A binder for this site on bacterial translation initiation factor IF-1 has to cover a chemically mixed surface, where aromatic and aliphatic side chains lie among charged and polar groups on strands and loops. Burying the greasy groups is generally favorable, but polar groups that lose their water need new partners.

Target sequence: MEKLTYYQEITFNGKKQKRKKEEVIKMTGKVTKMHSTKNYDVLLENDQEIKAYISGKMSLHNIKLIPGDMVDVEISPFNLTLGRIVFRHK

Starting design, a helical minibinder of 83 residues: SRKERRLVRIMVKYNPDAQPAFMEFLREYAKKKGLPLDSLEEIFAGHEEIMEDPEGVKGLIKRLIEHAKSPEMRRELEEVLNQ

Predicted complex (target, then binder):
């Protein structure tokens, strides 16, 4: 079984901080549709299509996604059809 | 933590059966904490807030036990609650 790692954002003294979580479901997928600059449909490597939003970090780096882009998505264990896009592959 | 890890595994194992009870809990938790749930980002943040809060984790486990659809699911959840 693959080790799962996840990150959690927290606020400290008005400044956001991140800390590592041990359980993160992370999968590769292809962007299939853009609903907005923040919200996308992604077809995962297991052929599951999910709704995903772009991470704050990627948004801060002005990363813009288009259909066909390959991405890494963190999947919510509480809703396997919901994820966060955290990385864009070249 | 170990309790968080086991809960996540149970949620994945029993998805989608656990989904309705989780969403009910999330709405109540968010209302109590004043957390918005109007966007995908806010919903995902709510998932993380529960997992960061030991009382939130405990409450979620209890809710899931109440709605467990099999004795196996209930037993696994009870083990986590008592650890």
């Amino acid at each position: 079984m693959e080790k799962l790692t996840y990150y959690q954002e927290i606020t400290f003294n008005g400044k956001k901080q991140k800390r590592k979580k041990e359980e993160v479901i992370k999968m590769t997928g292809k962007v299939t549709k853009m609903h907005s600059t923040k919200n996308y449909d992604v077809l995962l490597e297991n052929d599951q299509e999910i709704k995903a939003y772009i991470s704050g970090k990627m948004s801060l780096h002005n990363i813009k996604l288009i259909p066909g882009d390959m991405v890494d998505v963190e999947i919510s264990p509480f809703n396997l059809t919901l994820g966060r896009i955290v990385f864009r592959h070249k | 933590s170990r309790k968080e890890r086991r809960l996540v595994r149970i949620m994945v194992k029993y998805n989608p059966d656990a989904q309705p009870a989780f969403m009910e809990f999330l709405r109540e938790y968010a209302k109590k904490k004043g957390l918005p749930l109007d966007s995908l980002e806010e919903i995902f943040a709510g998932h993380e807030e529960i997992m960061e809060d030991p009382e939130g984790v405990k409450g979620l486990i209890k809710r899931l036990i109440e709605h467990a659809k099999s004795p196996e699911m209930r037993r696994e959840l009870e083990e986590v609650l008592n650890q």

All structures and binding outcomes described here were computed from models of the complex, and none was measured. Residues belong to the binder unless identified as the target's.

## Variant 1: N15E, L40G, E48W

Loop residue N15 hydrogen-bonded to the backbone of target P77. In helix 3, L40 lay against target K51 and Y53, and E48 formed a salt bridge with target R84. With these swaps in place, predicted binding was far weaker than for the starting design. The binder could not be placed reliably, perhaps because a hydrogen bond, nonpolar packing and a charge pair were disturbed together.

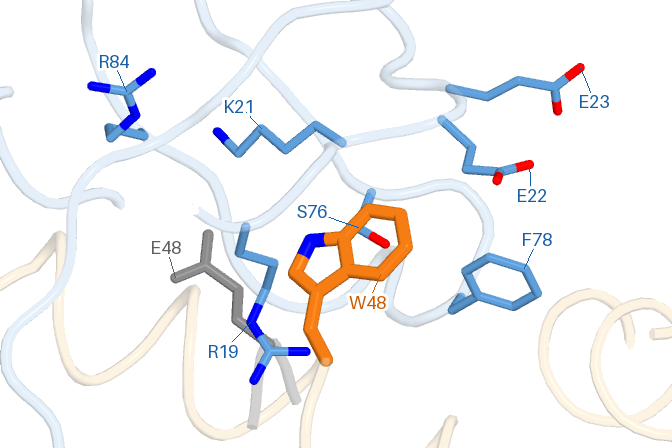
E48W near target S76, F78 and R84, with the old side chain gray, the new one orange and target residues blue. The close-ups each come from a single predicted structure, whose polar contacts are dashed; the text goes by what most predictions agree on, which may be fewer bonds.

## Variant 2: I43Q, F44W, H47I

In helix 3, I43 grazed target L82, F44 rested on target Y53, S76, G83 and R84, and H47 hydrogen-bonded to target S76 and touched target F78. Per the model, binding moved upward from the start, and all three swaps were carried forward.

W44 kept the phenylalanine's partners, added target V24, E74, I75 and L82, and hydrogen-bonded to target E22. I47 retained only the contact with target F78, and Q43 remained peripheral. The larger indole probably covered the surface more fully, although its contribution was not isolated.

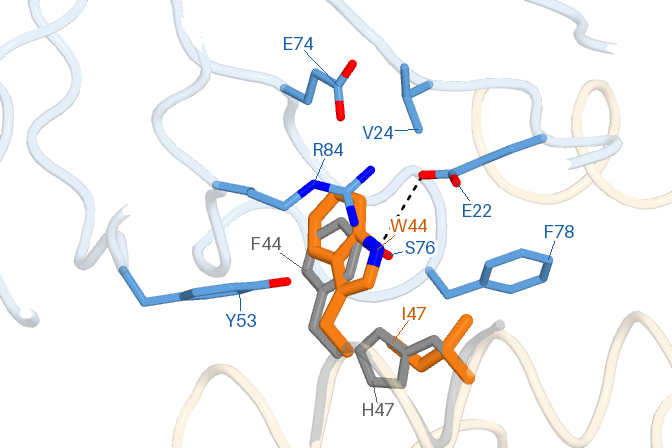
F44W and H47I among target E22, V24, Y53, S76 and F78.

## Variant 3: N15M, L40K, Q43N

N15 still bonded to the backbone of target P77, L40 contacted target K51, A52, Y53 and L82, and Q43 brushed target N79 and L82. The modelled variant appeared to underperform the best design so far by a wide margin. No dependable complex emerged. Methionine lacks asparagine's hydrogen-bonding amide, and K40 may have been repelled by target K51.

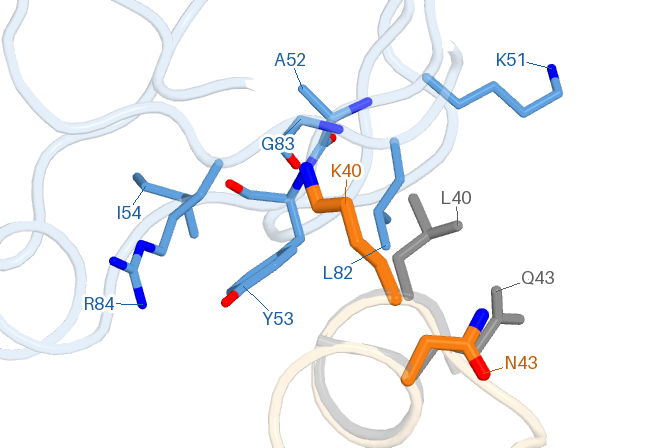
L40K and Q43N, overlaid on the earlier pose, near target K51, Y53 and L82.

## Variant 4: N15L, Q19Y, W44Q

N15 contacted target P77 and L80, Q19 in helix 2 hydrogen-bonded to target N79 and the backbone of target L80, and W44 covered the patch around target Y53. With these swaps, predicted binding was far weaker than for the best design so far. The binding geometry was uncertain, plausibly because two hydrogen-bonding amides and a broad ring left their sites at once.

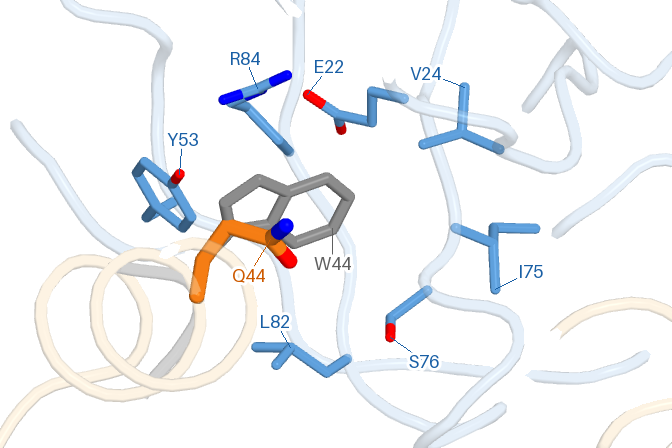
W44Q, overlaid on the earlier pose, near target V24, Y53 and L82.

## Variant 5: R2H, L40P

R2 in helix 1 had no lasting target contact, while L40 lay against target K51, A52, Y53 and L82. Computed binding rose relative to the best design so far, and both swaps were kept.

P40 met target N39 and Y53, H2 had no steady partner, and R9 lost a contact with target L4. Proline restricts the backbone and may have steadied this part of helix 3, but the contacts alone did not explain the gain.

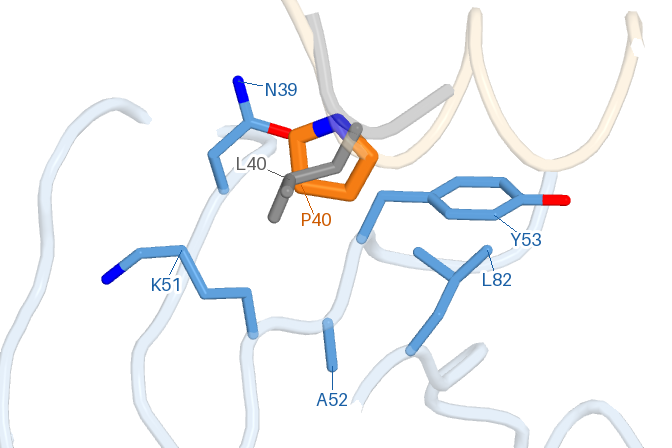
L40P beside target N39, K51 and Y53.

## Variant 6: M11A, I50L, E52D

M11 in helix 1 leaned on target F78, whereas I50 and E52 in helix 3 had no steady target partners. In the prediction, this variant appeared to underperform the best design so far.

A11 still reached target F78, but I47 no longer did. Thinner packing around that ring may have outweighed a new salt bridge between E41 and target K38.

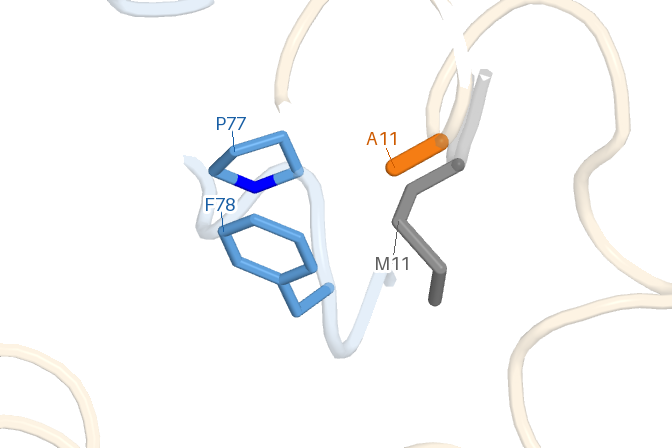
M11A beside target P77 and F78.

## Variant 7: R9A, Y14Q, H67L

R9 in helix 1 formed a salt bridge with target E23. Neither Y14 in the same helix nor H67 in helix 4 consistently met the target. With these swaps, predicted binding was stronger than for the best design so far, and all three were retained.

The binder shifted, leaving A9 in glancing contact with target P77 and F78. R5 and V12 gained target F78, and V12 also reached target L80. V8 lost its contact with target P77, N15 its hydrogen bond there, and M11 its contact with target F78. The small alanine may have let helix 1 settle more favorably, though the other swaps could have contributed.

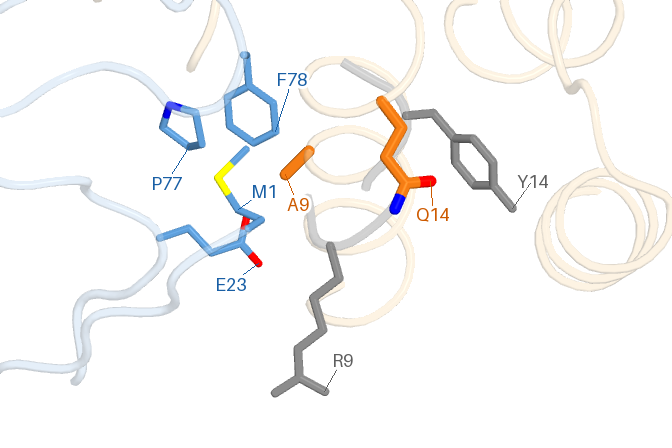
R9A and Y14Q near target E23, P77 and F78, with the old binder overlaid on the new pose.

## Variant 8: V8I, K13Q, G56A

In helix 1, V8 touched target F78 and K13 touched target M1, while G56 in helix 4 had no stable target contact. Per the model, binding moved neither up nor down, and the best design so far was unchanged.

I8 stayed on target F78, Q13 and Q43 met target L80 and L82 respectively, and R6 paired with target E23. These added contacts brought no evident net benefit.

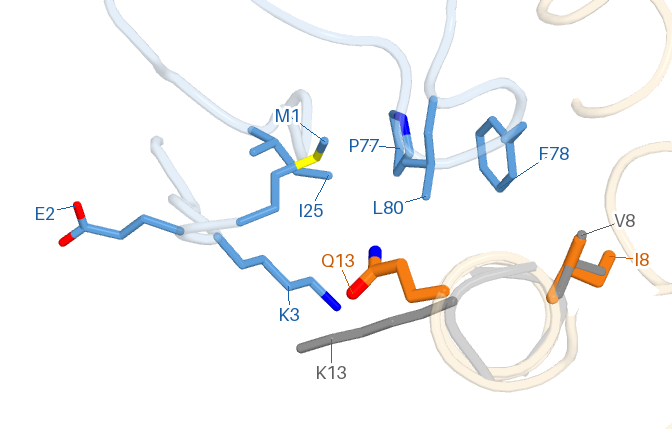
K13Q and V8I near target M1, F78 and L80.

## Variant 9: R5F, E41Y, M51V

R5 in helix 1 paired with target E23 and lay against target F78. In helix 3, E41 touched target Y53 and M51 touched target F78. The modelled variant appeared to fall far short of the best design so far. Its position on the target was unresolved, with the lost positive charge and the shorter reach of V51 as possible causes.

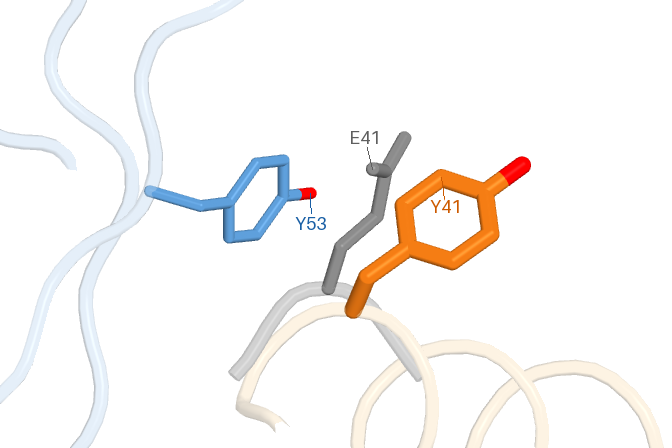
E41Y, overlaid on the earlier pose, beside target Y53.

## Variant 10: A9V, Q19I, Q43S

A9 skimmed target P77 and F78, Q19 hydrogen-bonded to target N79 and L80, and Q43 grazed target L82. With these swaps, binding was predicted to be much weaker than for the best design so far. No trustworthy arrangement was found. Isoleucine's side chain cannot hydrogen-bond, and the branched V9 may have crowded the target loop.

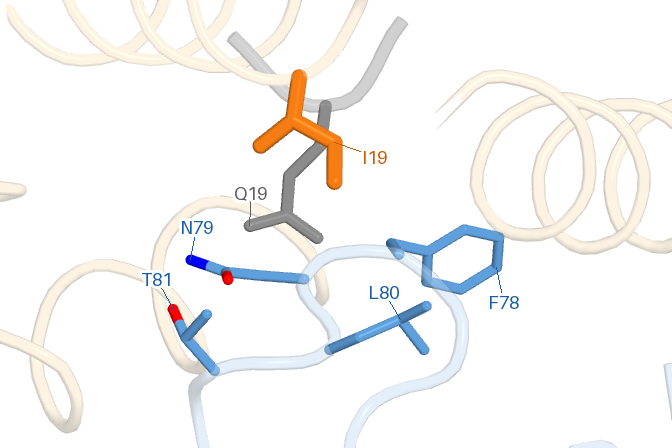
Q19I, overlaid on the earlier pose, near target N79 and L80.

## Variant 11: R5A, A9Y, K13R

Along helix 1, R5 engaged target E23 and F78, A9 sat close to target P77 and F78, and K13 touched target M1. Computed binding dropped steeply from the best design so far. The complex was poorly defined, possibly because the salt bridge was removed while tyrosine added bulk near the target loop.

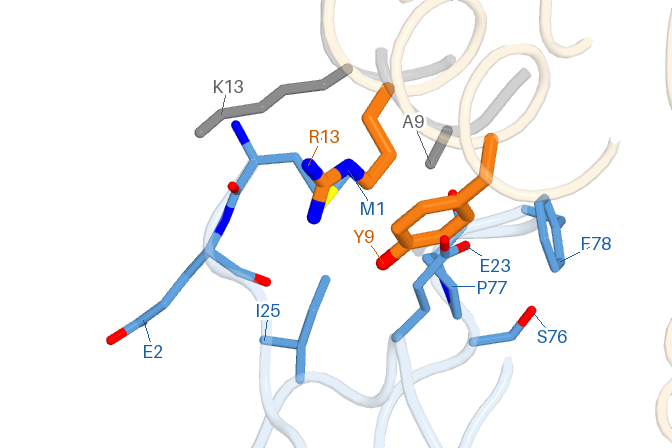
A9Y and K13R, overlaid on the earlier pose, near target M1, P77 and F78.

## Variant 12: K13Q, Q19H

K13 rested on target M1, and Q19 bonded to target N79 and the backbone of target L80. In the model, this variant appeared to underperform the best design so far.

Q13 gained a hydrogen bond to the backbone of target P77, but H19 merely touched target N79. V12 lost target L80, and M23 lost target N79. Because K13Q was tolerated in variant 8, the missing hydrogen bonds at position 19 were the likelier cause.

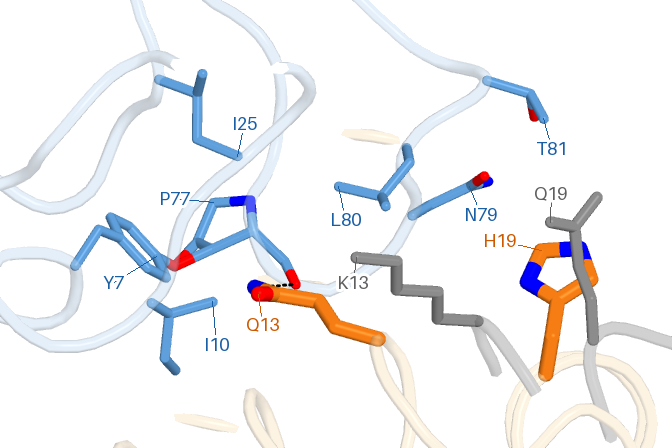
Q19H and K13Q near target P77, N79 and L80.

## Variant 13: H2E, V12L, W44F

H2 had no regular target partner, V12 sat against target F78 and L80, and W44 spanned the patch including target V24, Y53 and L82. With these swaps, predicted binding was far weaker than for the best design so far. The binder could not be positioned with confidence. A smaller ring at position 44 and extra bulk at position 12 may both have spoiled the fit.

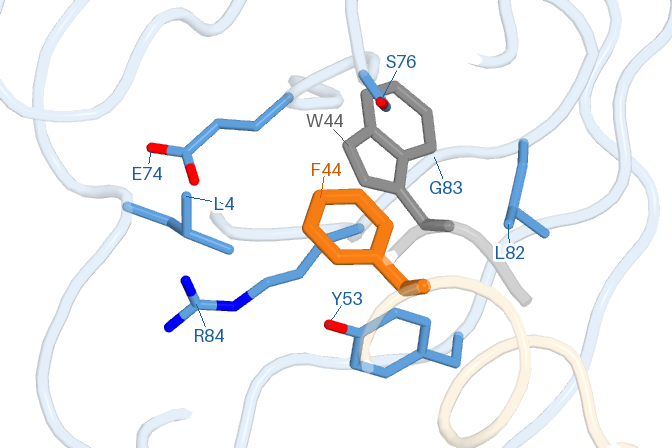
W44F among target Y53, E74, L82 and R84.

## Variant 14: V8I, W44M

V8 contacted target F78, and W44 contacted target V24, Y53, E74, I75, S76, L82, G83 and R84. Per the model, binding moved sharply downward from the best design so far.

I8 kept its partner and R5 gained a salt bridge with target E22, but M44 lost target V24, E74, I75 and R84. Since V8I was tolerated in variant 8, the probable cause was that flexible methionine could not replace the broad, flat indole.

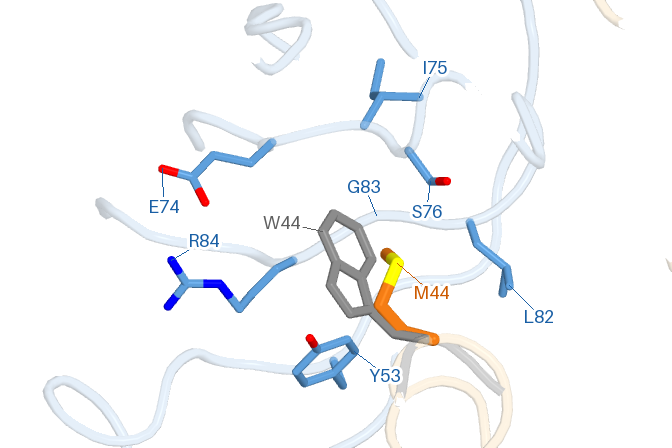
W44M among target Y53, E74, I75 and R84.

## Variant 15: H2Y, K13Q, Q43E

H2 lacked a steady target contact, K13 touched target M1, and Q43 brushed target L82. The modelled variant appeared to match the best design so far and was not adopted.

Y2 reached target Y7 and E43 paired with target K51, while Q13 had no lasting partner. Salt bridges at an interface's edge often barely repay the cost of shedding water, which may have applied here.

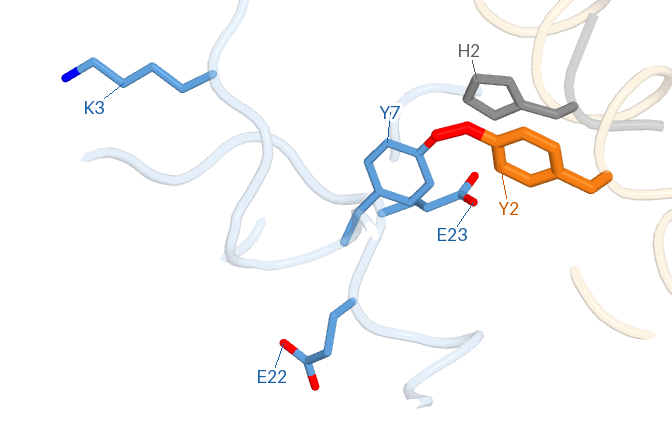
H2Y near target K3 and Y7.

## Variant 16: H2Y, F22V, M23N

H2 made no persistent contact, while in helix 2, F22 lay against target F78 and M23 against target N79. With these swaps, expected binding was far weaker than for the best design so far. No reliable placement resulted. H2Y was tolerated in variant 15, so suspicion fell on the loss of nonpolar bulk from helix 2.

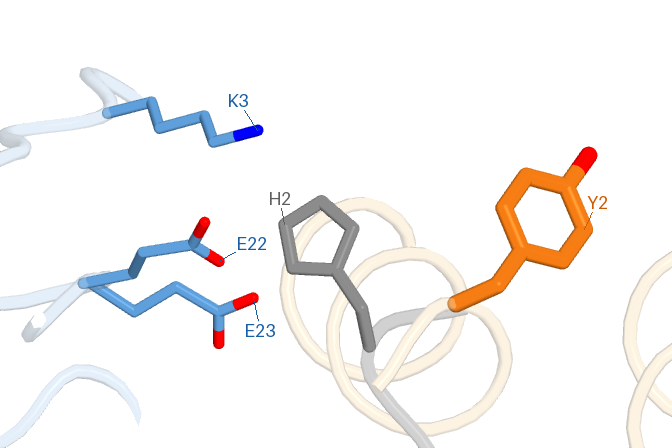
H2Y, overlaid on the earlier pose, near target K3, E22 and E23.

## Variant 17: V12L, K13R, E41S

V12 touched target F78 and L80, K13 target M1, and E41 target Y53. Modelled binding fell far below that of the best design so far.

L12 kept only target F78, R13 made glancing contacts, and S41 stayed on target Y53. Q19 traded its hydrogen bonds to target N79 and L80 for one to the backbone of target F78, and M23 lost target N79. The larger helix 1 side chains may have disturbed how helix 2 met this loop.

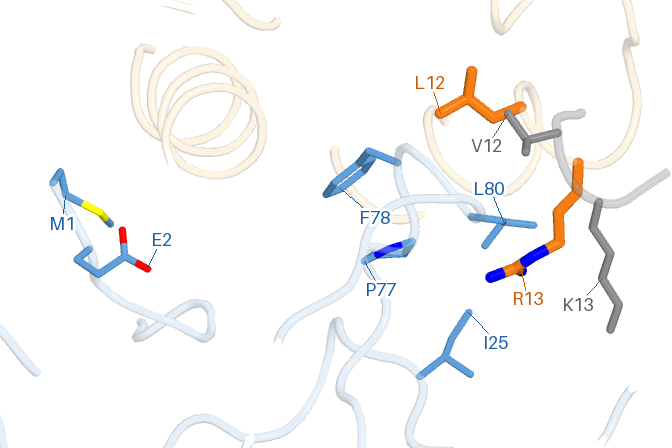
V12L and K13R near target P77, F78 and L80.

## Variant 18: W44A, I47N, E48M

W44 covered the patch around target Y53, I47 pressed against target F78, and E48 only grazed that ring. In the prediction, the variant appeared to trail the best design so far badly. Its binding geometry was unresolved, probably because helix 3 had lost much of the nonpolar surface it presented to the target.

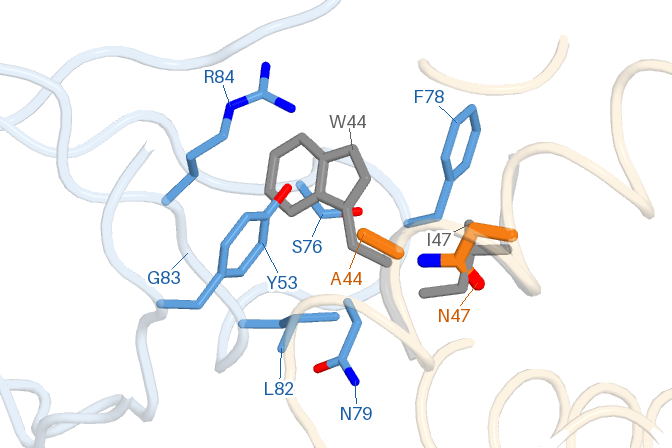
W44A and I47N, overlaid on the earlier pose, near target Y53, F78 and L82.

## The resulting design and the site's preferences

Variant 7 was the best overall, with predicted binding far stronger than at the start. It carried R2H, R9A, Y14Q, L40P, I43Q, F44W, H47I and H67L.

Final sequence: SHKERRLVAIMVKQNPDAQPAFMEFLREYAKKKGLPLDSPEEQWAGIEEIMEDPEGVKGLIKRLIELAKSPEMRRELEEVLNQ

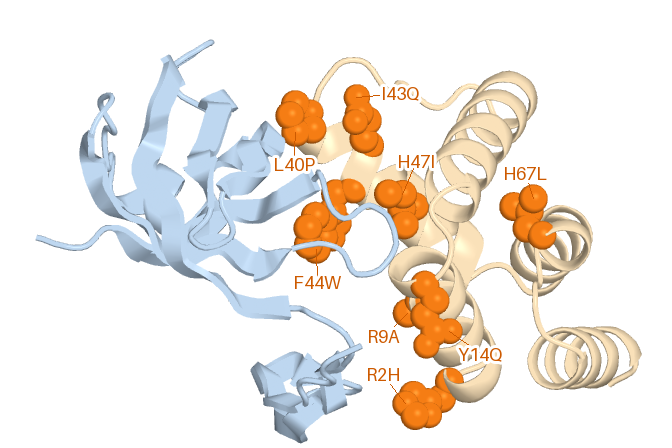
The final complex, with the target pale blue, the binder pale orange and side chains that differ from the start as orange spheres.

The predictions favored an interface with three main features, although swaps were made in groups and individual roles remain inferences. The first was a broad aromatic side chain, W44, across the target patch around Y53, I75 and L82. The second was a nonpolar collar around target F78, formed by V8, V12, F22, I47 and M51. The third was an amide, Q19, hydrogen-bonded to target N79 and the backbone of target L80. In support were a positive R5 near target E23, a small A9, M23 against target N79, and a compact P40 beside target Y53.

The predictions disfavored variants that shrank position 44, replaced Q19 or R5, thinned the packing around target F78, or enlarged A9 or V12. Isoleucine at position 8 and glutamine at position 13 were tolerated, while extra peripheral salt bridges brought no evident gain.